The target is an acyl carrier protein from Desulfuromonadales.

Target sequence: MTTHSFAKDIDETTENHQRITKRFVQILNEQWGIDKEKVSGESYFLRDFGADSLDVIELVMALEEDFDIEIYDAEWEKITTVNSVIELIIDKEDRRYYRLY

Starting nanobody, numbered sequentially along the chain: EVQLVESGGGQVETGGSLRLSCQASGSVSSIKRMAWFRQRPGKEREFVATIRISSGRTTYGSSVKGRFTISRDNAKSTVYLQMNSLKPEDTAVYYCYAWLGGTVSWGQGTQVTVSS

In silico complex, binder last:
């Protein structure tokens, strides 16, 4: 069993990134029983956590509710790793405040 | 608590169309999202389409995008799946799904068979 603590990488990130990471790791623990110490940013949901495609879709629905965000069509099918989800949530929260280019 | 009943399945030729219906009953005001999933022979159940109740926003699986349309009649607590340009690969049992924010409800499924 490989442990790669994602919490050790948080020291180099913003306070907002740390908040999102902590909450997402808690959701993984609540939904799938994943030990926090077994989660890394590079963890792959299907390969490393045994989640099938239905599990991932239900996770997305939980994330939309928990973070009060909308995850669009093109984004649903690209969600594969812990890091990809964290980055998506960060982007969604930033856009919720109506940032312009 | 929500019960879901699917209808509208059947056999159709390649290129044809079908419309599936799913009627919800029980605590329907608690539903936050409704969806269609399918299970093709020998495969895991897979996502087809969903509609978020709060916004009406729809999302589709890549294999059905542009061909299938999910819609809802809020007055009748019913969701539909309009399936156009059907292919043999669309042959599956189609399941209605409701998410209530922490619990889920599944229908019993309806068979769709697309013949060559």
């Amino acid at each position: 069993m490989t442990t790669h603590s994602f919490a050790k990488d948080i020291d180099e990130t913003t306070e907002n990134h740390q908040r999102i990471t902590k909450r997402f790791v808690q959701i993984l623990n609540e939904q799938w029983g994943i030990d926090k110490e077994k989660v890394s940013g590079e963890s792959y949901f299907l390969r490393d956590f045994g989640a099938d495609s239905l599990d991932v879709i239900e996770l997305v629905m939980a994330l939309e509710e928990d973070f009060d965000i909308e995850i669009y069509d093109a984004e649903w099918e690209k969600i594969t790793t812990v890091n990809s989800v964290i980055e998506l949530i960060i982007d969604k929260e930033d856009r919720r405040y109506y940032r312009l280019y | 608590e929500v019960q879901l009943v699917e209808s509208g399945g059947g056999q159709v030729e390649t290129g044809g169309s079908l419309r599936l219906s799913c009627q919800a009953s029980g605590s329907v005001s608690s539903i936050k999202r409704m969806a269609w999933f399918r299970q093709r022979p020998g495969k895991e159940r897979e996502f087809v389409a969903t509609i978020r109740i709060s916004s009406g926003r729809t999302t589709y699986g890549s294999s059905v995008k542009g061909r299938f349309t999910i819609s809802r009649d809020n007055a009748k607590s019913t969701v539909y799946l309009q399936m156009n340009s059907l292919k043999p690969e669309d042959t599956a049992v189609y399941y209605c799904y409701a998410w209530l924010g922490g619990t889920v409800s599944w229908g019993q499924g309806t068979q769709v068979t697309v013949s060559s």

The structures and the changes in binding described here are all predictions, not measurements.

## Trial 1: Thr59

Engineered into the starting nanobody, our parent sequence, tyrosine in place of Thr59 is predicted to loosen binding. Neither version of this CDR2 position yields a reliable model of the complex, so contacts cannot tell us why.

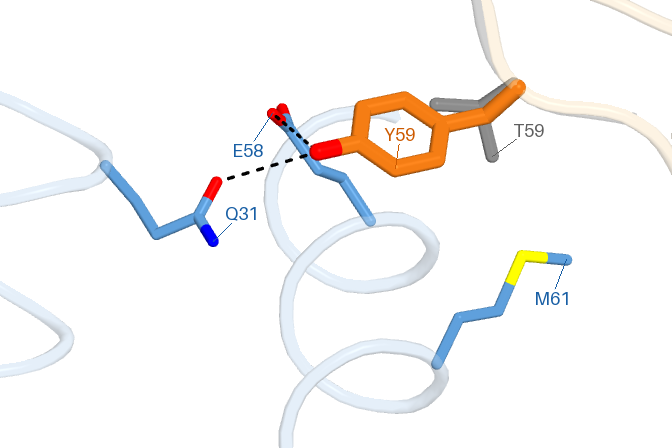
Tyrosine (orange) in place of Thr59 (gray), with target Gln31, Glu58 and Met61 (blue) and the parent laid onto the variant's pose. Here and below, any dashes link polar atoms that lie close in one sampled model; the text follows the consensus of the predictions, so the two can differ.

## Trial 2: Arg52

The computed effect of proline in place of Arg52, also in CDR2, is a reduction in binding. Proline removes a positive charge and constrains the backbone, but neither design docks convincingly enough to show which matters.

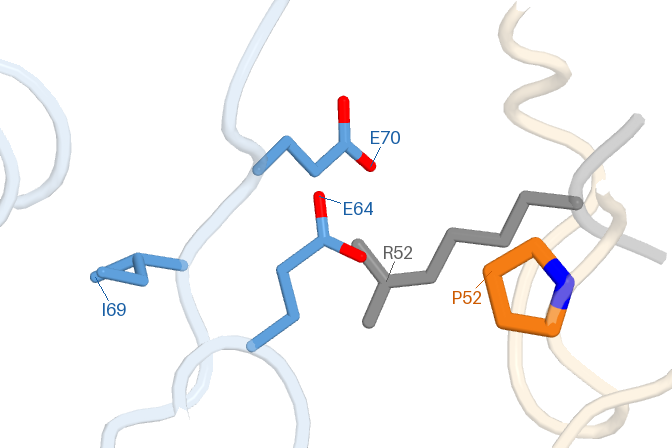
Proline in place of Arg52, with target Glu64, Ile69 and Glu70.

## Trial 3: Tyr97

With glycine in place of Tyr97 in CDR3, we'd expect weaker binding than the parent's. Trading a ring for a flexible backbone could unsettle the loop, although the binder's placement remains uncertain.

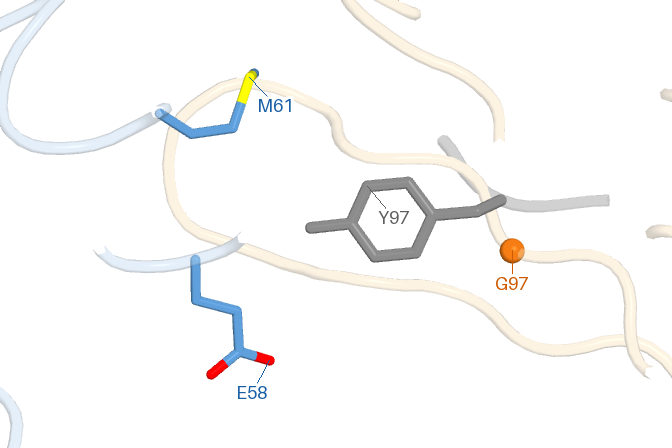
Glycine in place of Tyr97, with target Glu58 and Met61.

## Trial 4: Arg52 and Ser55

Tyrosine in place of Arg52, with threonine in place of Ser55, is predicted to leave the nanobody binding less tightly. Without a dependable pose, neither CDR2 mutation can be singled out.

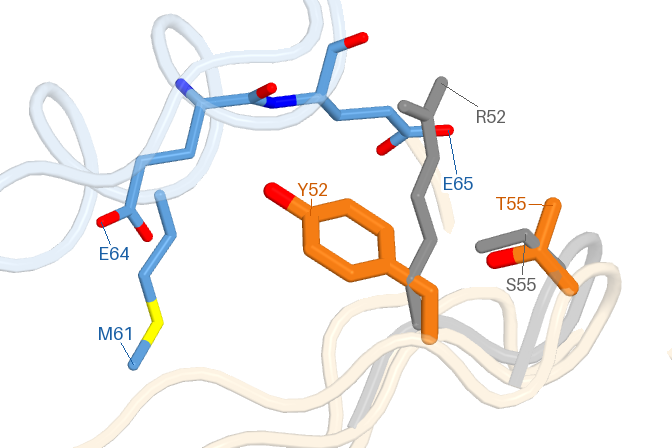
Tyrosine and threonine in place of Arg52 and Ser55, with target Met61, Glu64 and Glu65 and the parent laid onto the variant's pose.

## Trial 5: Trp99

Introduced into CDR3, glutamate in place of Trp99 loosens modelled binding. A broad aromatic surface gives way to an acid, again with no trustworthy contacts to interpret. The starting nanobody remains the parent sequence.

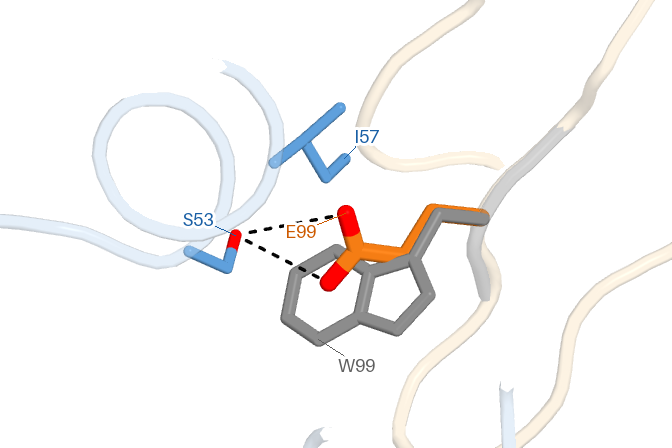
Glutamate in place of Trp99, with target Ser53 and Ile57 and the parent laid onto the variant's pose.

## Trial 6: Val104

The predicted effect of arginine in place of Val104 is an improvement in binding. The complex now has a well-defined pose, in which this CDR3 arginine lies against the target's helical Glu58 and forms a salt bridge with it. Valine cannot pair with an acid, so the new charge plausibly helps anchor the binder. Arg104 is carried forward.

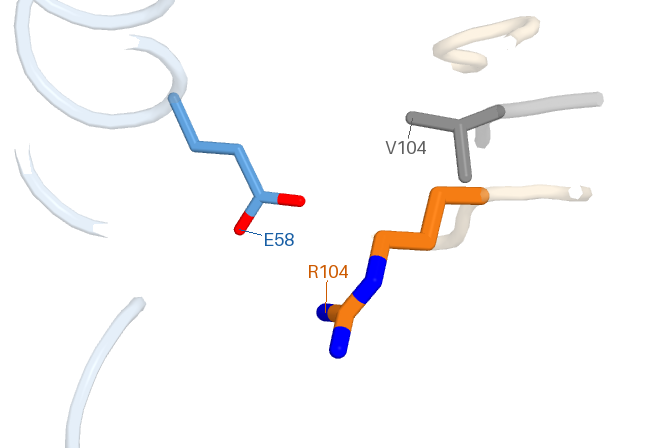
Arginine in place of Val104, with target Glu58.

## Trial 7: Arg57 and Trp99

With tyrosine in place of Arg57 and glycine in place of Trp99, we'd expect far weaker binding. In the parent, Arg57 of CDR2 forms a salt bridge with target Glu70, while Trp99 covers target Met61, Ala62 and Glu65. The variant has no reliable pose. Stripping the indole from that helical surface is a plausible cause, but the two mutations are not separated.

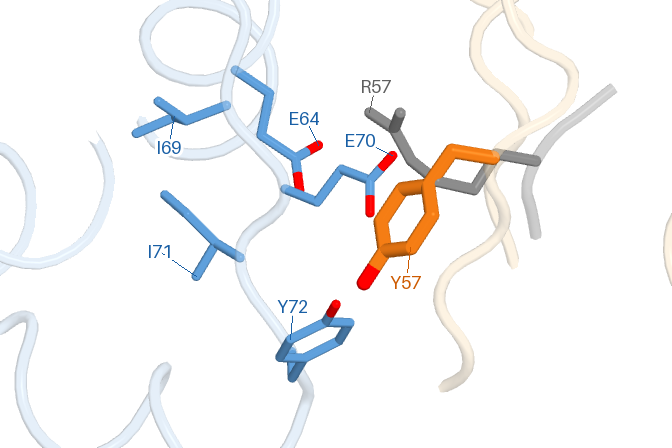
Tyrosine in place of Arg57, with target Glu64, Glu70 and Tyr72.

## Trial 8: Arg33 and Thr103

Histidine in place of Arg33, with proline in place of Thr103, is predicted to leave the nanobody binding much more tightly. In CDR1, Arg33 touches target Met61 and pairs with Glu64. Histidine keeps the Met61 contact and trades the salt bridge for packing and a hydrogen bond with target Glu65, while the binder's Arg52 comes to rest against Glu64.

Neither residue at CDR3 position 103 makes lasting contact with the target. The compact histidine may fit the helix better, and proline may stiffen its loop, but the credit cannot be divided. Both enter the parent sequence.

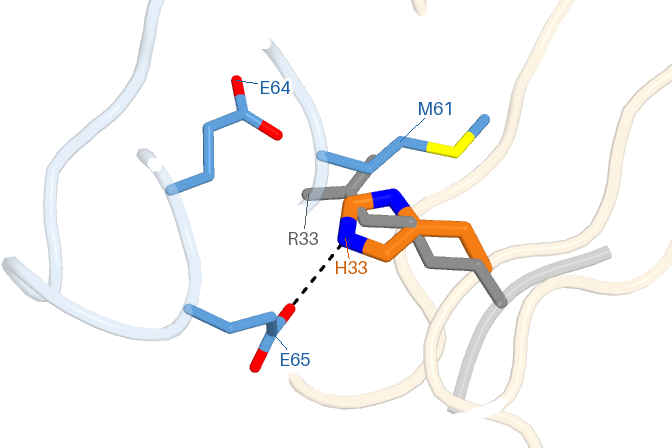
Histidine in place of Arg33, with target Met61, Glu64 and Glu65.

## Trial 9: Arg52 and Tyr97

Built into this parent, asparagine in place of Arg52 and glutamate in place of Tyr97 sharply loosen predicted binding. Arg52 forms salt bridges with target Glu65 and Asp68 and hydrogen bonds to the backbone of Glu64 and Ile69. Tyr97 lies against target Glu58 and Met61, hydrogen bonding to the glutamate. The variant no longer docks convincingly, perhaps because it both loses these interactions and brings an acid to an acidic surface.

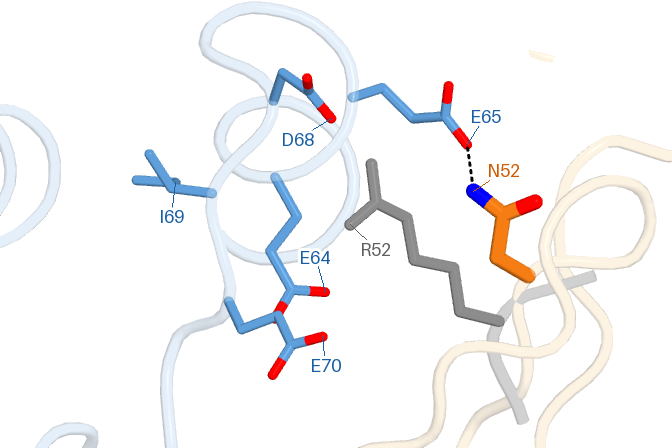
Asparagine in place of Arg52, with target Glu64, Glu65, Asp68 and Ile69.

## Trial 10: Lys32 and Arg52

The computed effect of arginine in place of Lys32 and tyrosine in place of Arg52 is a large reduction in binding. The parent's Lys32, in CDR1, rests against target Glu65; the variant cannot be placed reliably. Losing Arg52's polar network seems the likelier cause, since position 32 keeps its charge, but the pair cannot establish that.

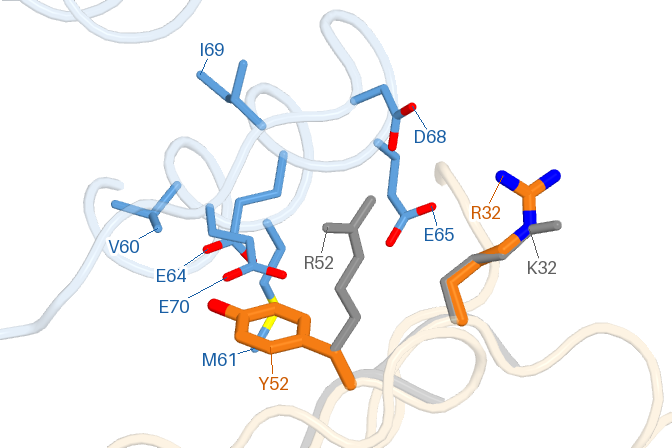
Arginine and tyrosine in place of Lys32 and Arg52, laid onto the parent's pose, with target Met61, Glu64, Glu65 and Asp68.

## Trial 11: Arg52

With lysine in place of Arg52, we'd expect binding far weaker than the parent's. Lysine touches target Glu65 and still pairs with Asp68, but loses the backbone hydrogen bonds and the Glu65 salt bridge. The binder's Arg57 also leaves target Tyr72, and its Thr59 leaves target Asp73 and Trp76. Charge alone appears insufficient: arginine's branched guanidinium can span acceptors that a single amine cannot.

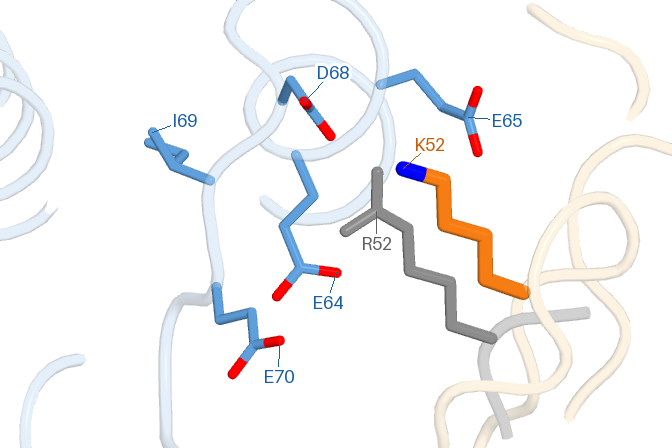
Lysine in place of Arg52, with target Glu64, Glu65, Asp68 and Ile69.

## Trial 12: His33

Aspartate in place of His33 is predicted to leave the nanobody binding less tightly. It still touches target Met61, but loses histidine's hold on Glu65 and sits close to Glu64, where repulsion is likely. The binder's Arg52 switches to the target's Glu64 carboxylate and Met61 backbone, abandoning Asp68 and its earlier backbone partners. A new salt bridge from Lys32 to target Glu65 apparently fails to compensate.

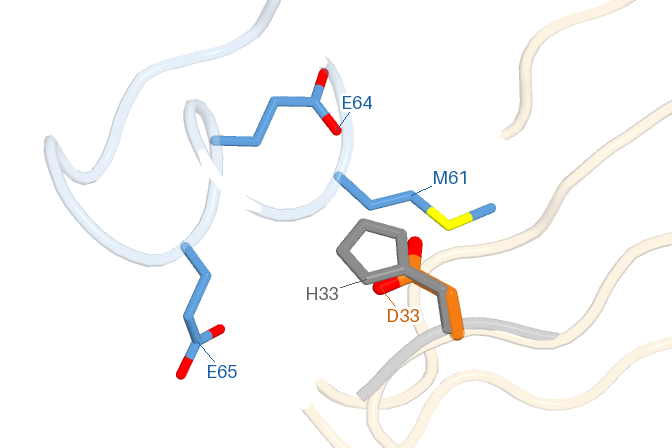
Aspartate in place of His33, with target Met61, Glu64 and Glu65.

## Trial 13: Arg52

Engineered into the parent sequence, histidine in place of Arg52 greatly loosens modelled binding. The ring packs and hydrogen bonds only with target Glu65, and the binder's Arg57 loses touch with target Tyr72. Shorter and mostly neutral, histidine seems unable to bridge the target's helix and the following loop.

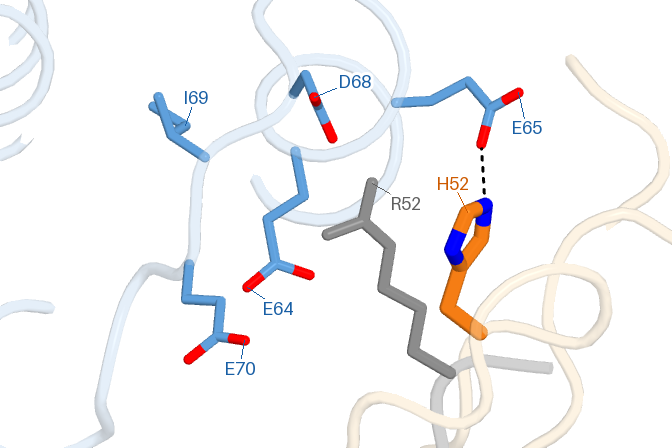
Histidine in place of Arg52, with target Glu64, Glu65, Asp68 and Ile69.

## Trial 14: Ser54 and Tyr97

The predicted effect of aspartate in place of Ser54 and serine in place of Tyr97 is a steep reduction in binding. Position 54, in CDR2, has no persistent target contact either way, while Ser97 loses tyrosine's contacts with target Glu58 and Met61. Elsewhere, the binder's Phe37 leaves target Ile57, His33 stops packing against target Glu65, and Arg52 shifts a salt bridge from target Glu65 to Glu64. The missing ring could explain this, though the added negative charge may contribute.

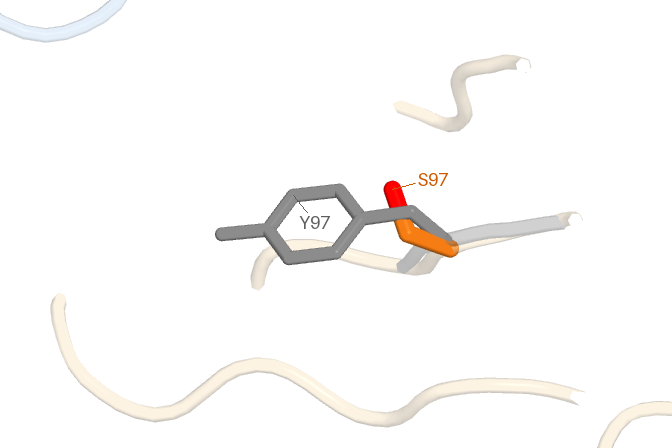
Serine in place of Tyr97, with the parent laid onto the variant's pose and no target residue close enough to draw.

## Trial 15: Arg52

For the variant with leucine in place of Arg52, we'd expect much weaker binding. No dependable pose survives, presumably because a hydrocarbon side chain can supply neither arginine's salt bridges nor its hydrogen bonds. The parent is still the sequence from trial 8.

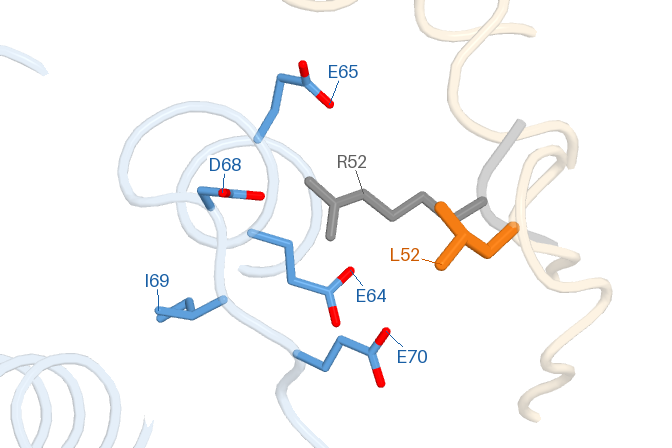
Leucine in place of Arg52, with target Glu64, Glu65, Asp68 and Ile69.

## Trial 16: Arg57

Phenylalanine in place of Arg57 is predicted to leave the nanobody binding more tightly. It gives up salt bridges with target Glu64 and Glu70, but keeps the packing against Glu70 and Tyr72 and extends it to Glu64 and Ile71. The binder's His33 now touches target Glu64, Thr59 reaches target Tyr72, and Tyr60 makes a backbone hydrogen bond to target Asp73. Arg52 loses its packing against target Glu64 and its bond to Ile69.

The flat ring may seat CDR2 more closely against the target's loop, outweighing the lost ion pairs. Phe57 is kept.

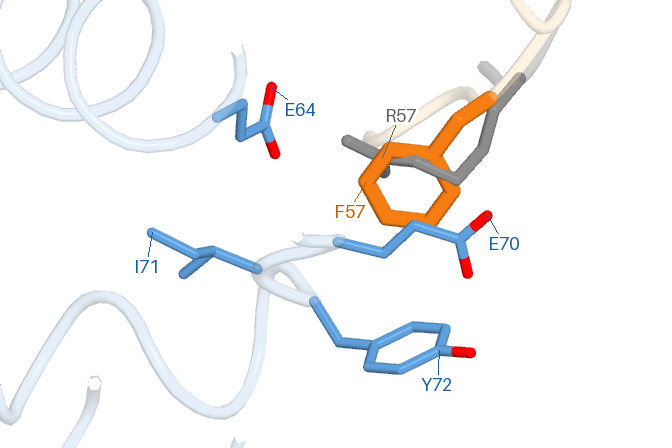
Phenylalanine in place of Arg57, with target Glu64, Glu70, Ile71 and Tyr72.

## What the target wants

The best design carries His33, Phe57, Pro103 and Arg104. Its interface is confidently modelled, and its predicted binding is far stronger than the starting nanobody's.

Final sequence: EVQLVESGGGQVETGGSLRLSCQASGSVSSIKHMAWFRQRPGKEREFVATIRISSGFTTYGSSVKGRFTISRDNAKSTVYLQMNSLKPEDTAVYYCYAWLGGPRSWGQGTQVTVSS

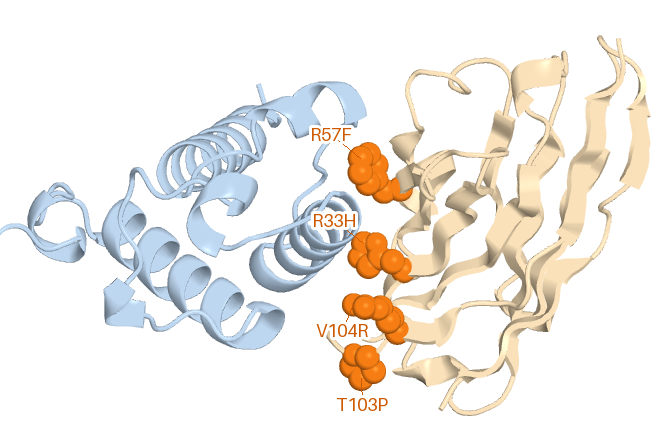
The final complex, with the target pale blue, the binder pale orange and the mutated side chains as orange spheres.

The predictions favor well-placed arginines against this acidic surface. The binder's Arg104 pairs with target Glu58, and its Arg52 engages target Glu65, Asp68 and the Glu64 backbone. Every variant replacing Arg52 fares worse, even the one with lysine.

They also favor rings over the target's helix and adjoining loop: Tyr97 against Leu54, Glu58 and Met61, Trp99 against Glu58, Met61 and Ala62, and Phe57 along Glu70 to Tyr72. Binder position 33 suits histidine, which both packs and hydrogen bonds. Framework Phe37, Phe47 and Trp106 together cover target Leu54, Ile57 and Trp76, while the binder's Thr59, Tyr60 and Lys65 meet target Asp73. Pro103's own contribution is untested.

The models argue against shrinking the aromatics at binder positions 97 and 99, or putting acids there or at position 33. Yet positive charge is not preferred everywhere: at position 57, they favor a well-packed ring over an arginine and its salt bridges.